The binder covered a largely helical, highly charged surface near the C-terminus of its target, a Rhodobacterales protein of the polyketide cyclase / dehydrase and lipid transport family. Acidic side chains lined the last helix and a neighbouring strand, with arginines close by.

Target sequence: MQFTGREDIEAPIERVFEEIADFQGFERSALRRGADVRRTDKLKVPGVGMSWHAVFKLRGKQRKVDVSVVDYDPPNGIKLGLMSSSIEGQMIAELVALSRGRTRMTVTLVLQPRTLAARLMMQSLRLARNNLTKRFKVRLAEYAAEIEDRYTRSA

The binder was an antibody Fv with these starting heavy and light chains: VH: EVQLVQSGAEVKKPGSSVKVSCKASGGSFRYPYISWVRQAPGQGLEWMGGIFPSDGKPNYAQKFQGRVTITADESTSTAYMELSSLRSEDTAVYYCARRGSGSSRRIIWGQGTLVTVSS VL: NFMLTQPHSVSESPGKTVTISCTRSSGSDDAPSIYWYQQRPGSAPTTVIYRDTNRPSGVPDRFSGSIDSSSNSASLTISGLKTEDEADYYCQSRDRARISVVFGGGTKLTVL

The two are predicted to dock like this:
């Protein structure tokens, strides 16, 4: 199951990369939403091999996911690996400079089941695929707008 | 969908102050820039100033520097514009505006607040 | 500071096409996006074009926006004019350096 969204952002590519690579900011955001997130690597600089263990509630159930940086290519993009007991996946962020002050961001989320139960659940989610795609694109659009807002603040 | 609801019309005497409120609902309040724009009868749109609610630091058009105060209250999702030392030339409709939420980035406008300054 | 210049008025017959220009007084390859607003008498402005060319949900596809970077201008084009399109139209941009908003002077569209 795959979702893709594209947003053009009124900010330089280096600034957009700073935003998507602000892992501490993502950690703080997750904590505000009630998730428990901790680093599981010992790297001192950003890059491939950075990893986290996250515990959160989704639909009343506790969920656990391991996240790792599997590609780190400033300013062009980041690829994350996602691993849980039931689902594995990747989140791929790609950036292209359209001009000095404009960046195209494409985000792709790929999810695959690891268990028979997860396969059956994902098969039932195919009926809601259009709605899930809309929700993914809405969240991406809001994130892109927040990047623009923050960039405008820092000018 | 974001909605902006402003306080009601006011009639003021010259030399007094007016404070107009703008309550946001249906979206995040903290990050989007909120602008205040006025329109005198028969005239165009005139930007007065704006604020990012998250940092509480307004920016003012030079024309209004010293007379306008713009604030935001995250706990009530409400922005305020206060204009002091009112003159008859300040008679206008005052609007708040900000970006929408979700996939649409259109600008959402409040309904407007008529402020009449008369002796 | 920069200014956005619009014609004071334009007019055209129903069914025809009109173009309203918006010219920035100083240019930049990285100029912020242009927004277009429609304002009918007695009403708040509404967005008809955001970020240069995008049309919000509910705005008829006869409204379109365009940019000409070489002339530092933007245009709002309204095809198949209807009497309900009679309104004032404003372009708007941001001054990123001053964290401020700049409006054009407005254009009164008359549909004869």
């Amino acid at each position: 199951m795959q979702f893709t969204g594209r947003e053009d952002i009124e900010a330089p590519i280096e600034r957009v990369f700073e935003e998507i690579a602000d892992f501490q900011g993502f950690e703080r955001s997750a904590l505000r939403r009630g998730a428990d997130v901790r680093r599981t690597d010992k790297l001192k600089v950003p890059g491939v091999g950075m990893s986290w263990h996250a515990v959160f509630k989704l639909r009343g159930k506790q969920r656990k996911v391991d996240v790792s940086v599997v590609d780190y290519d400033p300013p062009n993009g980041i690829k994350l690996g996602l691993m849980s007991s039931s689902i594995e996946g990747q989140m791929i962020a790609e950036l292209v400079a359209l001009s000095r002050g404009r960046t195209r961001m494409t985000v792709t989320l790929v999810l695959q089941p690891r268990t028979l139960a997860a396969r059956l659940m994902m098969q039932s989610l195919r009926l809601a695929r259009n709605n899930l795609t809309k929700r993914f694109k809405v969240r991406l659009a809001e994130y892109a707008a927040e990047i623009e807002d923050r960039y405008t603040r820092s000018a | 969908e974001v909605q902006l609801v402003q306080s009601g019309a006011e009639v003021k005497k010259p030399g007094s102050s007016v404070k107009v409120s703008c309550k946001a609902s249906g979206g995040s309040f903290r990050y989007p820039y909120i602008s205040w724009v006025r329109q005198a009868p028969g005239q165009g749109l005139e930007w007065m100033g704006g604020i990012f609610p998250s940092d509480g630091k307004p920016n003012y058009a030079q024309k209004f520097q010293g007379r306008v105060t713009i604030t935001a209250d995250e706990s009530t999702s409400t922005a305020y514009m206060e204009l002091s030392s009112l003159r008859s030339e300040d008679t206008a409709v005052y609007y708040c505006a900000r970006r929408g939420s979700g996939s649409s980035r259109r600008i959402i406008w409040g309904q407007g607040t008529l402020v009449t300054v008369s002796s | 500071n920069f200014m956005l210049t619009q014609p004071h008025s334009v007019s055209e017959s129903p069914g025809k096409t009109v173009t309203i220009s918006c010219t920035r007084s100083s240019g930049s390859d990285d100029a912020p996006s242009i927004y277009w607003y429609q304002q009918r008498p007695g009403s708040a402005p509404t967005t008809v074009i955001y970020r240069d060319t995008n049309r919000p949900s509910g705005v008829p596809d006869r409204f379109s926006g365009s940019i000409d970077s070489s002339s530092n201008s933007a245009s709002l084009t309204i095809s198949g004019l209807k009497t309900e399109d009679e309104a004032d139209y404003y372009c708007q941009s941001r001054d990123r350096a001053r964290i401020s908003v700049v409006f054009g002077g407005g254009t009164k569209l008359t549909v004869l």

All structures and binding outcomes described here were computed, and none came from an experiment. Residues are numbered sequentially along each chain, not by an antibody scheme. Each step changed the running best, initially the starting design, and was compared with it.

## Step 1: heavy R105G + light S33R

Heavy Arg105, in CDR-H3, formed salt bridges with target Glu7 and Glu148 and lay against Ala144 and Ala145. Light Ser33, in CDR-L1, hydrogen-bonded to target Glu10.

The pair gave a predicted loss and was dropped. The variant could not be placed reliably on the target. Glycine probably left the acidic patch without a partner, though a bulky arginine at light 33 may also have fitted badly.

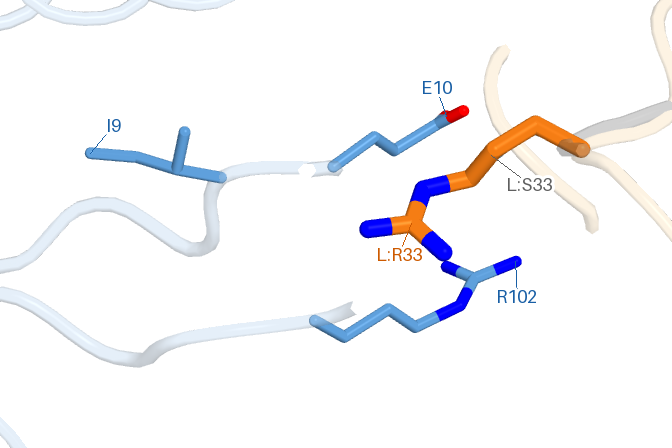
Light S33R on the earlier pose near target Ile9, Glu10 and Arg102, with the old side chain gray, the new one orange and target residues blue. Throughout, dashed lines are the polar contacts of just the one model drawn; some don't hold up in repeat predictions, and the text doesn't count them.

## Step 2: heavy R99M + light R94T

Heavy Arg99, in CDR-H3, paired with target Glu142 and Asp149 and rested on Ala145. Light Arg94, in CDR-L3, made a salt bridge to target Glu10 and a hydrogen bond to Thr152.

This was a poorer predicted binder, with no dependable binding geometry. Removing both positive charges opposite an acidic surface was the likely cause, but their shares could not be separated.

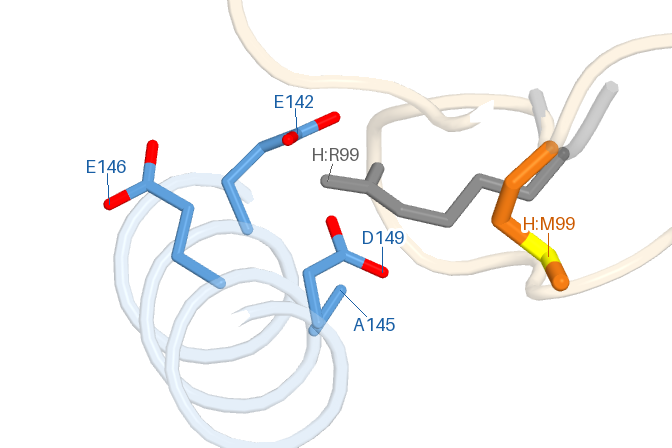
Heavy R99M on the earlier pose, with target Glu142, Ala145, Glu146 and Asp149.

## Step 3: heavy G100H + light D30L

Heavy Gly100, in CDR-H3, only grazed target Glu142. Light Asp30, in CDR-L1, sat against target Gly101 and hydrogen-bonded to its backbone.

A predicted loss followed, and the complex was too uncertain to read. Leucine's side chain cannot form hydrogen bonds, and histidine may have strained a loop that relied on glycine's flexibility.

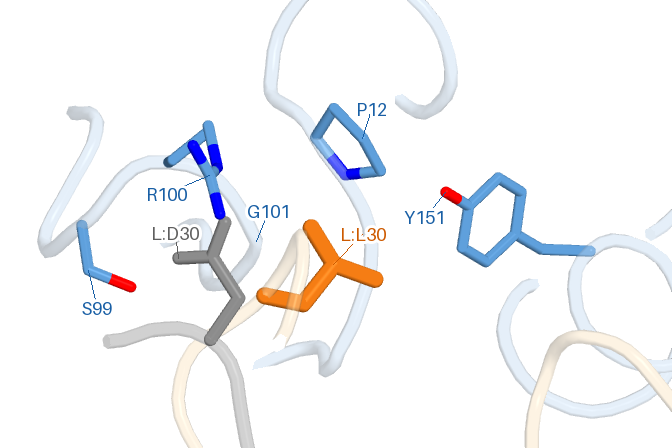
Light D30L beside target Ser99, Arg100 and Gly101.

## Step 4: light S33A + light I99M

Alanine removed the hydroxyl of light Ser33, a hydrogen-bond partner of target Glu10. Light Ile99, in CDR-L3, had only brushed target Thr152 and Arg153.

The variant was a poorer predicted binder, so the starting design stayed. No trustworthy arrangement emerged. The missing hydroxyl was a plausible cause, as was exchanging a branched side chain for flexible methionine.

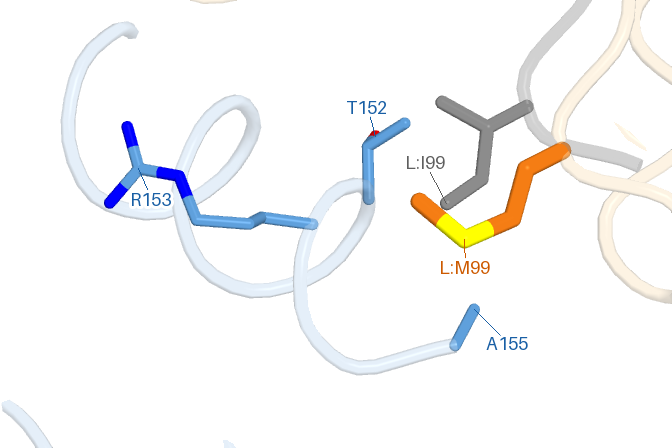
Light I99M with target Thr152, Arg153 and Ala155.

## Step 5: heavy F52S + light R51A

Heavy Phe52, in CDR-H2, lay across target Asp149, Thr152 and Arg153. Light Arg51, in CDR-L2, formed salt bridges with target Glu10 and Glu148 and hydrogen-bonded to the backbone of Asp8.

Shortening both brought a predicted loss and left the binder's placement unresolved. The small replacements probably could supply neither the ring's packing surface nor the arginine's charge and reach.

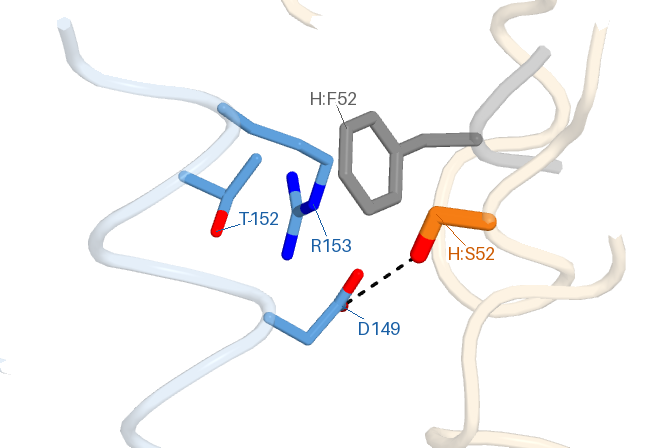
Heavy F52S facing target Asp149, Thr152 and Arg153.

## Step 6: heavy Y33A

Heavy Tyr33, in CDR-H1, had no consistent contact with the target. The substitution cut its side chain down to a methyl group.

The result was a predicted gain, and this variant became the running best. Alanine made no lasting contact either, but the interface shifted around it. The backbone of heavy Lys57 hydrogen-bonded to target Arg153, and light Arg94 packed against target Thr152. Heavy Ser54 lost its hydrogen bond to target Arg153, heavy Asp55 stopped packing on that residue, and heavy Arg99 gave up its salt bridge to target Glu142. Removing the ring may have let the loops settle better around the end of the helix.

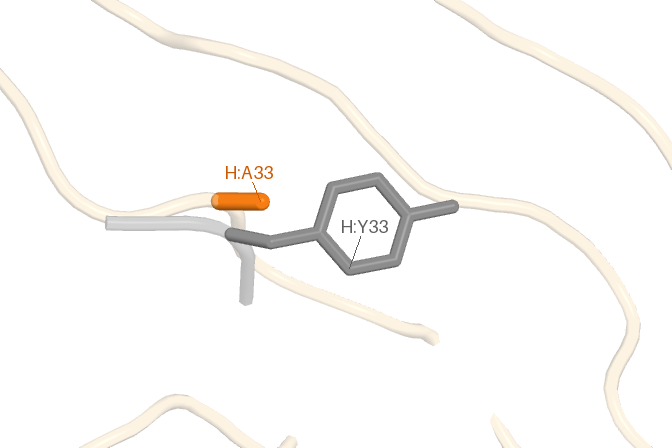
Heavy Y33A, with no target residue near enough to draw.

## Step 7: heavy G102N + light P32K

In the new running best, heavy Gly102 of CDR-H3 lightly touched target Val138 and Glu142. Light Pro32 of CDR-L1 was just within reach of target Glu10 and Arg102.

The predicted loss was large, and no credible complex was obtained. Such faint contacts hardly explained it. Glycine and proline both strongly influence backbone shape, so either replacement may have distorted its loop.

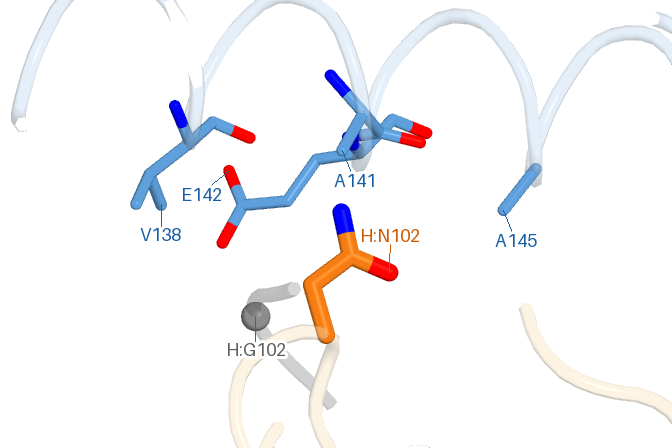
Heavy G102N on the earlier pose, with target Val138, Ala141, Glu142 and Ala145.

## Step 8: heavy P32Y + light R96L

Heavy Pro32, in CDR-H1, made glancing contact with target Asp149. Light Arg96, in CDR-L3, formed a salt bridge with target Glu10 and leaned on Tyr151.

This was a far better predicted binder, and both substitutions joined Y33A in the running best. Light Leu96 packed against target Glu10, Gly101 and Arg102. Heavy Tyr32 still only grazed target Asp149, but heavy Ala33 now hydrogen-bonded to that residue through its backbone and packed against it and target Arg153. Light Asp30 lost its hydrogen bond to target Gly101, and light Ile99 its packing on target Arg153.

Leucine may have suited the neighbourhood of target Arg102 better than another positive charge, while replacing proline may have freed CDR-H1 to approach the helix. Neither substitution was tested alone.

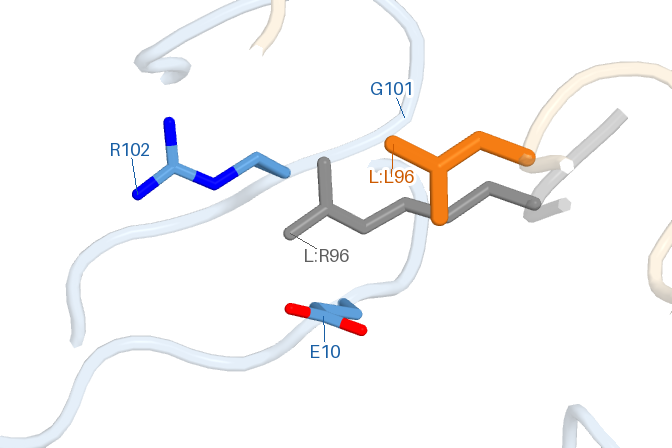
Light R96L with target Glu10, Gly101 and Arg102, the old binder overlaid on the new pose.

## Step 9: light R94K

Light Arg94 now packed against target Glu10 and Thr152, kept its salt bridge to Glu10, and hydrogen-bonded to Thr152 and Ser154.

Predicted binding was about the same, and arginine was kept. Lysine held on to target Thr152 and the Ser154 backbone but let go of Glu10. Among other shifts, heavy Trp47 gained a hydrogen bond to target Ser154, while heavy Gly102 lost one to target Glu142. These changes may have offset each other.

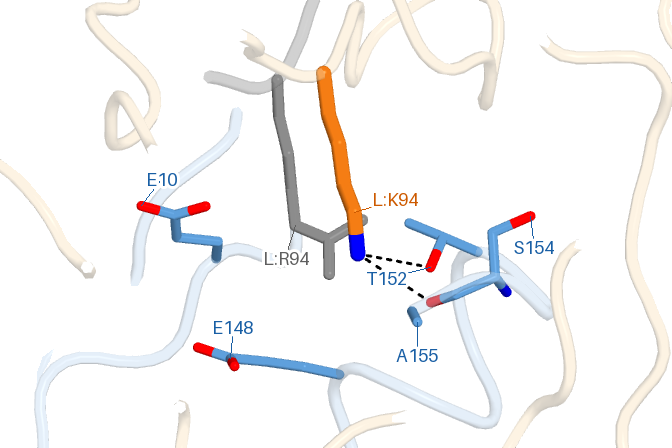
Light R94K among target Glu10, Glu148, Thr152 and Ser154.

## Step 10: heavy S54G

Heavy Ser54, in CDR-H2, had no stable target contact in the running best.

The prediction hardly moved, and serine stayed. Glycine also remained clear of the target, suggesting that the hydroxyl contributed little in this pose.

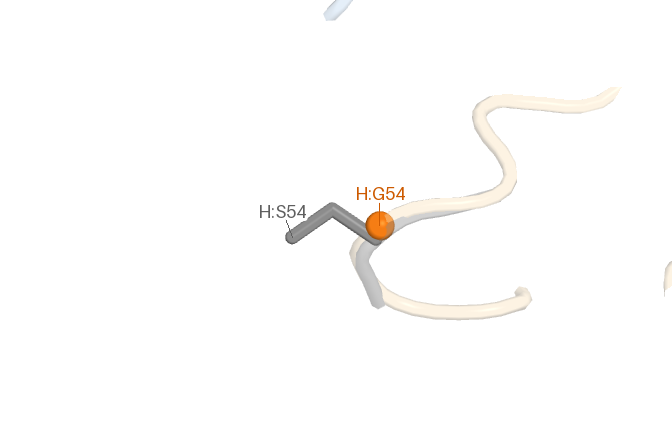
Heavy S54G, with no target residue within drawing range.

## Step 11: heavy S101K

Heavy Ser101, in CDR-H3, skimmed target Glu142.

Lysine brought neither a predicted gain nor a loss and was not retained. It found no regular partner on the target, so the added charge was probably left in solvent.

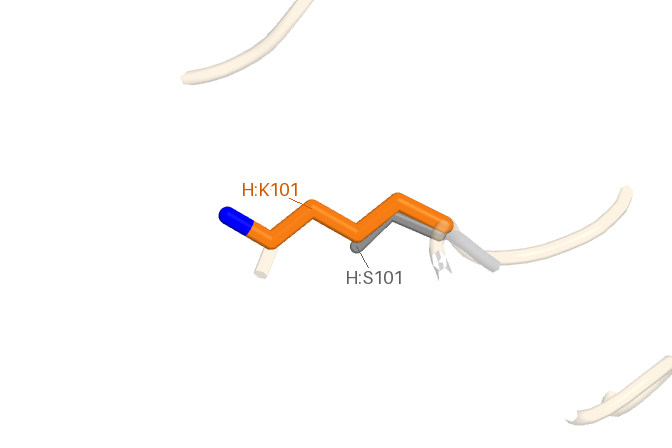
Heavy S101K, with no target residue close enough to show.

## Step 12: light I99L

Light Ile99 rested against target Tyr151 and Thr152.

Its isomer was an equally good predicted binder, leaving the running best unchanged. Leucine covered the same residues, although light Arg94 no longer packed on target Glu10. Either branching pattern seemed to fit.

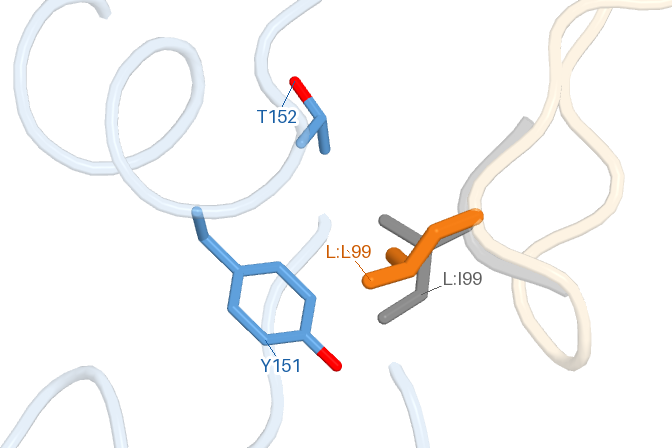
Light I99L next to target Tyr151 and Thr152.

## Step 13: heavy F52V + heavy D55Y

Heavy Phe52 now lay against target Asp149 and Arg150. Its CDR-H2 neighbour Asp55 formed a salt bridge with target Arg153.

Together the substitutions produced a predicted loss. Heavy Val52 packed against target Asp149, Arg150 and Arg153, and heavy Tyr55 against Arg153, but the salt bridge was gone. Heavy Lys57 stopped packing on target Arg153 while their like charges sat close, and heavy Ile51 lost its backbone hydrogen bond to that arginine. New hydrogen bonds from heavy Pro58 and Arg105 apparently did not make up for the poorer charge balance or the missing phenylalanine ring.

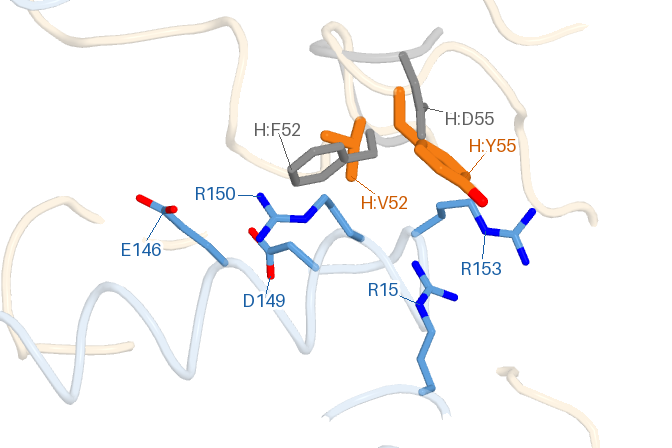
Heavy F52V + heavy D55Y with target Asp149, Arg150 and Arg153.

## Step 14: heavy F52W + heavy N59Y

Heavy Phe52, on target Asp149 and Arg150, was enlarged along with heavy Asn59. That CDR-H2 asparagine hydrogen-bonded to the backbone of target Thr152 and packed against Arg153.

The variant was a far poorer predicted binder and could not be positioned with confidence. One or both bulky rings probably crowded the end of the target helix.

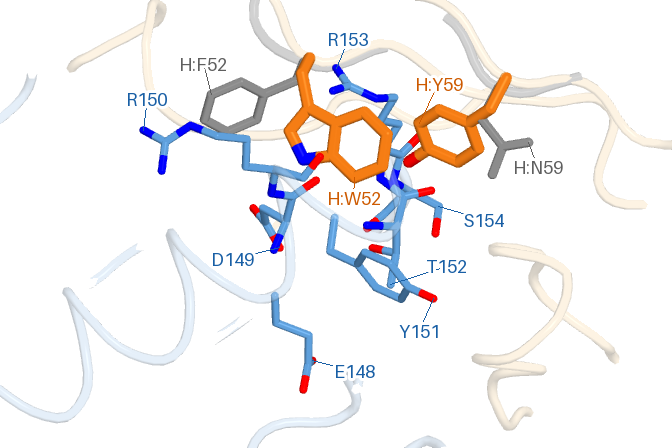
Heavy F52W + heavy N59Y on the earlier pose, along target Glu148 to Ser154.

## Step 15: light A31S

Light Ala31, in CDR-L1, had only marginal contact with target Arg102.

Serine left predicted binding essentially level and was not adopted. It hydrogen-bonded to target Arg102, but through its backbone, so the new hydroxyl seemed to add little.

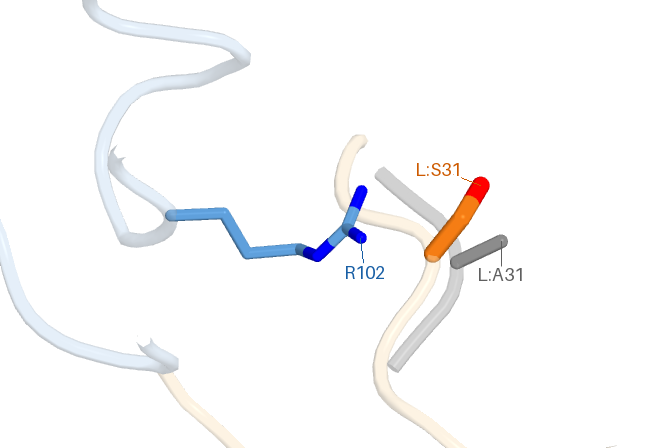
Light A31S beside target Arg102.

## Step 16: heavy A33R

Heavy Ala33 was tucked against target Asp149, Arg153 and Ser154, with its backbone hydrogen-bonded to Asp149.

Arginine caused a large predicted loss, and no reliable pose remained. Despite the nearby aspartate, it was probably too big for the space and may also have been repelled by target Arg153.

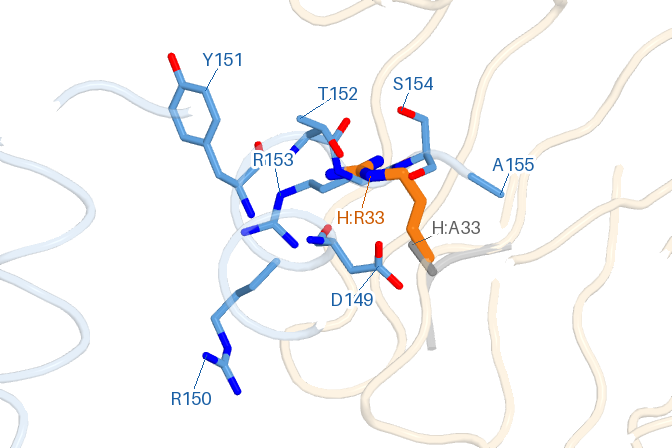
Heavy A33R on the earlier pose, along target Asp149 to Ala155.

## What this target wants from a binder

The best design overall came from step 8 and carried heavy P32Y + heavy Y33A + light R96L. It was a far better predicted binder than the start, with a confidently modelled interface.

Final sequences: VH: EVQLVQSGAEVKKPGSSVKVSCKASGGSFRYYAISWVRQAPGQGLEWMGGIFPSDGKPNYAQKFQGRVTITADESTSTAYMELSSLRSEDTAVYYCARRGSGSSRRIIWGQGTLVTVSS VL: NFMLTQPHSVSESPGKTVTISCTRSSGSDDAPSIYWYQQRPGSAPTTVIYRDTNRPSGVPDRFSGSIDSSSNSASLTISGLKTEDEADYYCQSRDLARISVVFGGGTKLTVL

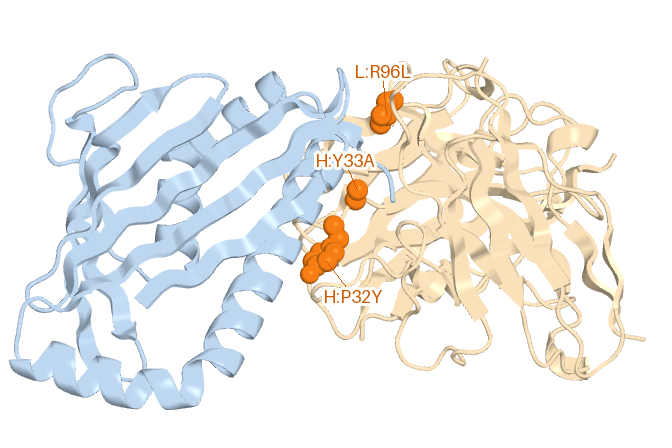
The whole final complex, with the target pale blue, the binder pale orange and side chains that differ from the start as orange spheres.

The predictions favored positive charges that reached specific acidic partners. Heavy Arg99 paired with target Asp149, heavy Arg105 with target Glu148, light Arg51 with target Glu7, and light Arg94 with target Glu10, which light Ser33 also hydrogen-bonded. Every variant that neutralized one of these arginines fared worse, though each carried a second substitution. Lysine was tolerated at light 94 and added nothing at heavy 101.

Around the target's arginines, the favored partners included acidic and nonpolar side chains: heavy Asp55 for target Arg153, and light Asp30 and Leu96 for target Arg102. The support for light Leu96 was shared with heavy Tyr32.

At the end of the helix, size appeared to matter. The clearest evidence came from heavy 33, where alanine outperformed both tyrosine and arginine in single substitutions. Heavy Phe52 and Asn59 were best left in place, and light 99 accepted isoleucine or leucine. The predictions argued against adding bulk at heavy 33 and, on the evidence of paired substitutions, against enlarging these CDR-H2 residues or replacing heavy Gly100 and Gly102.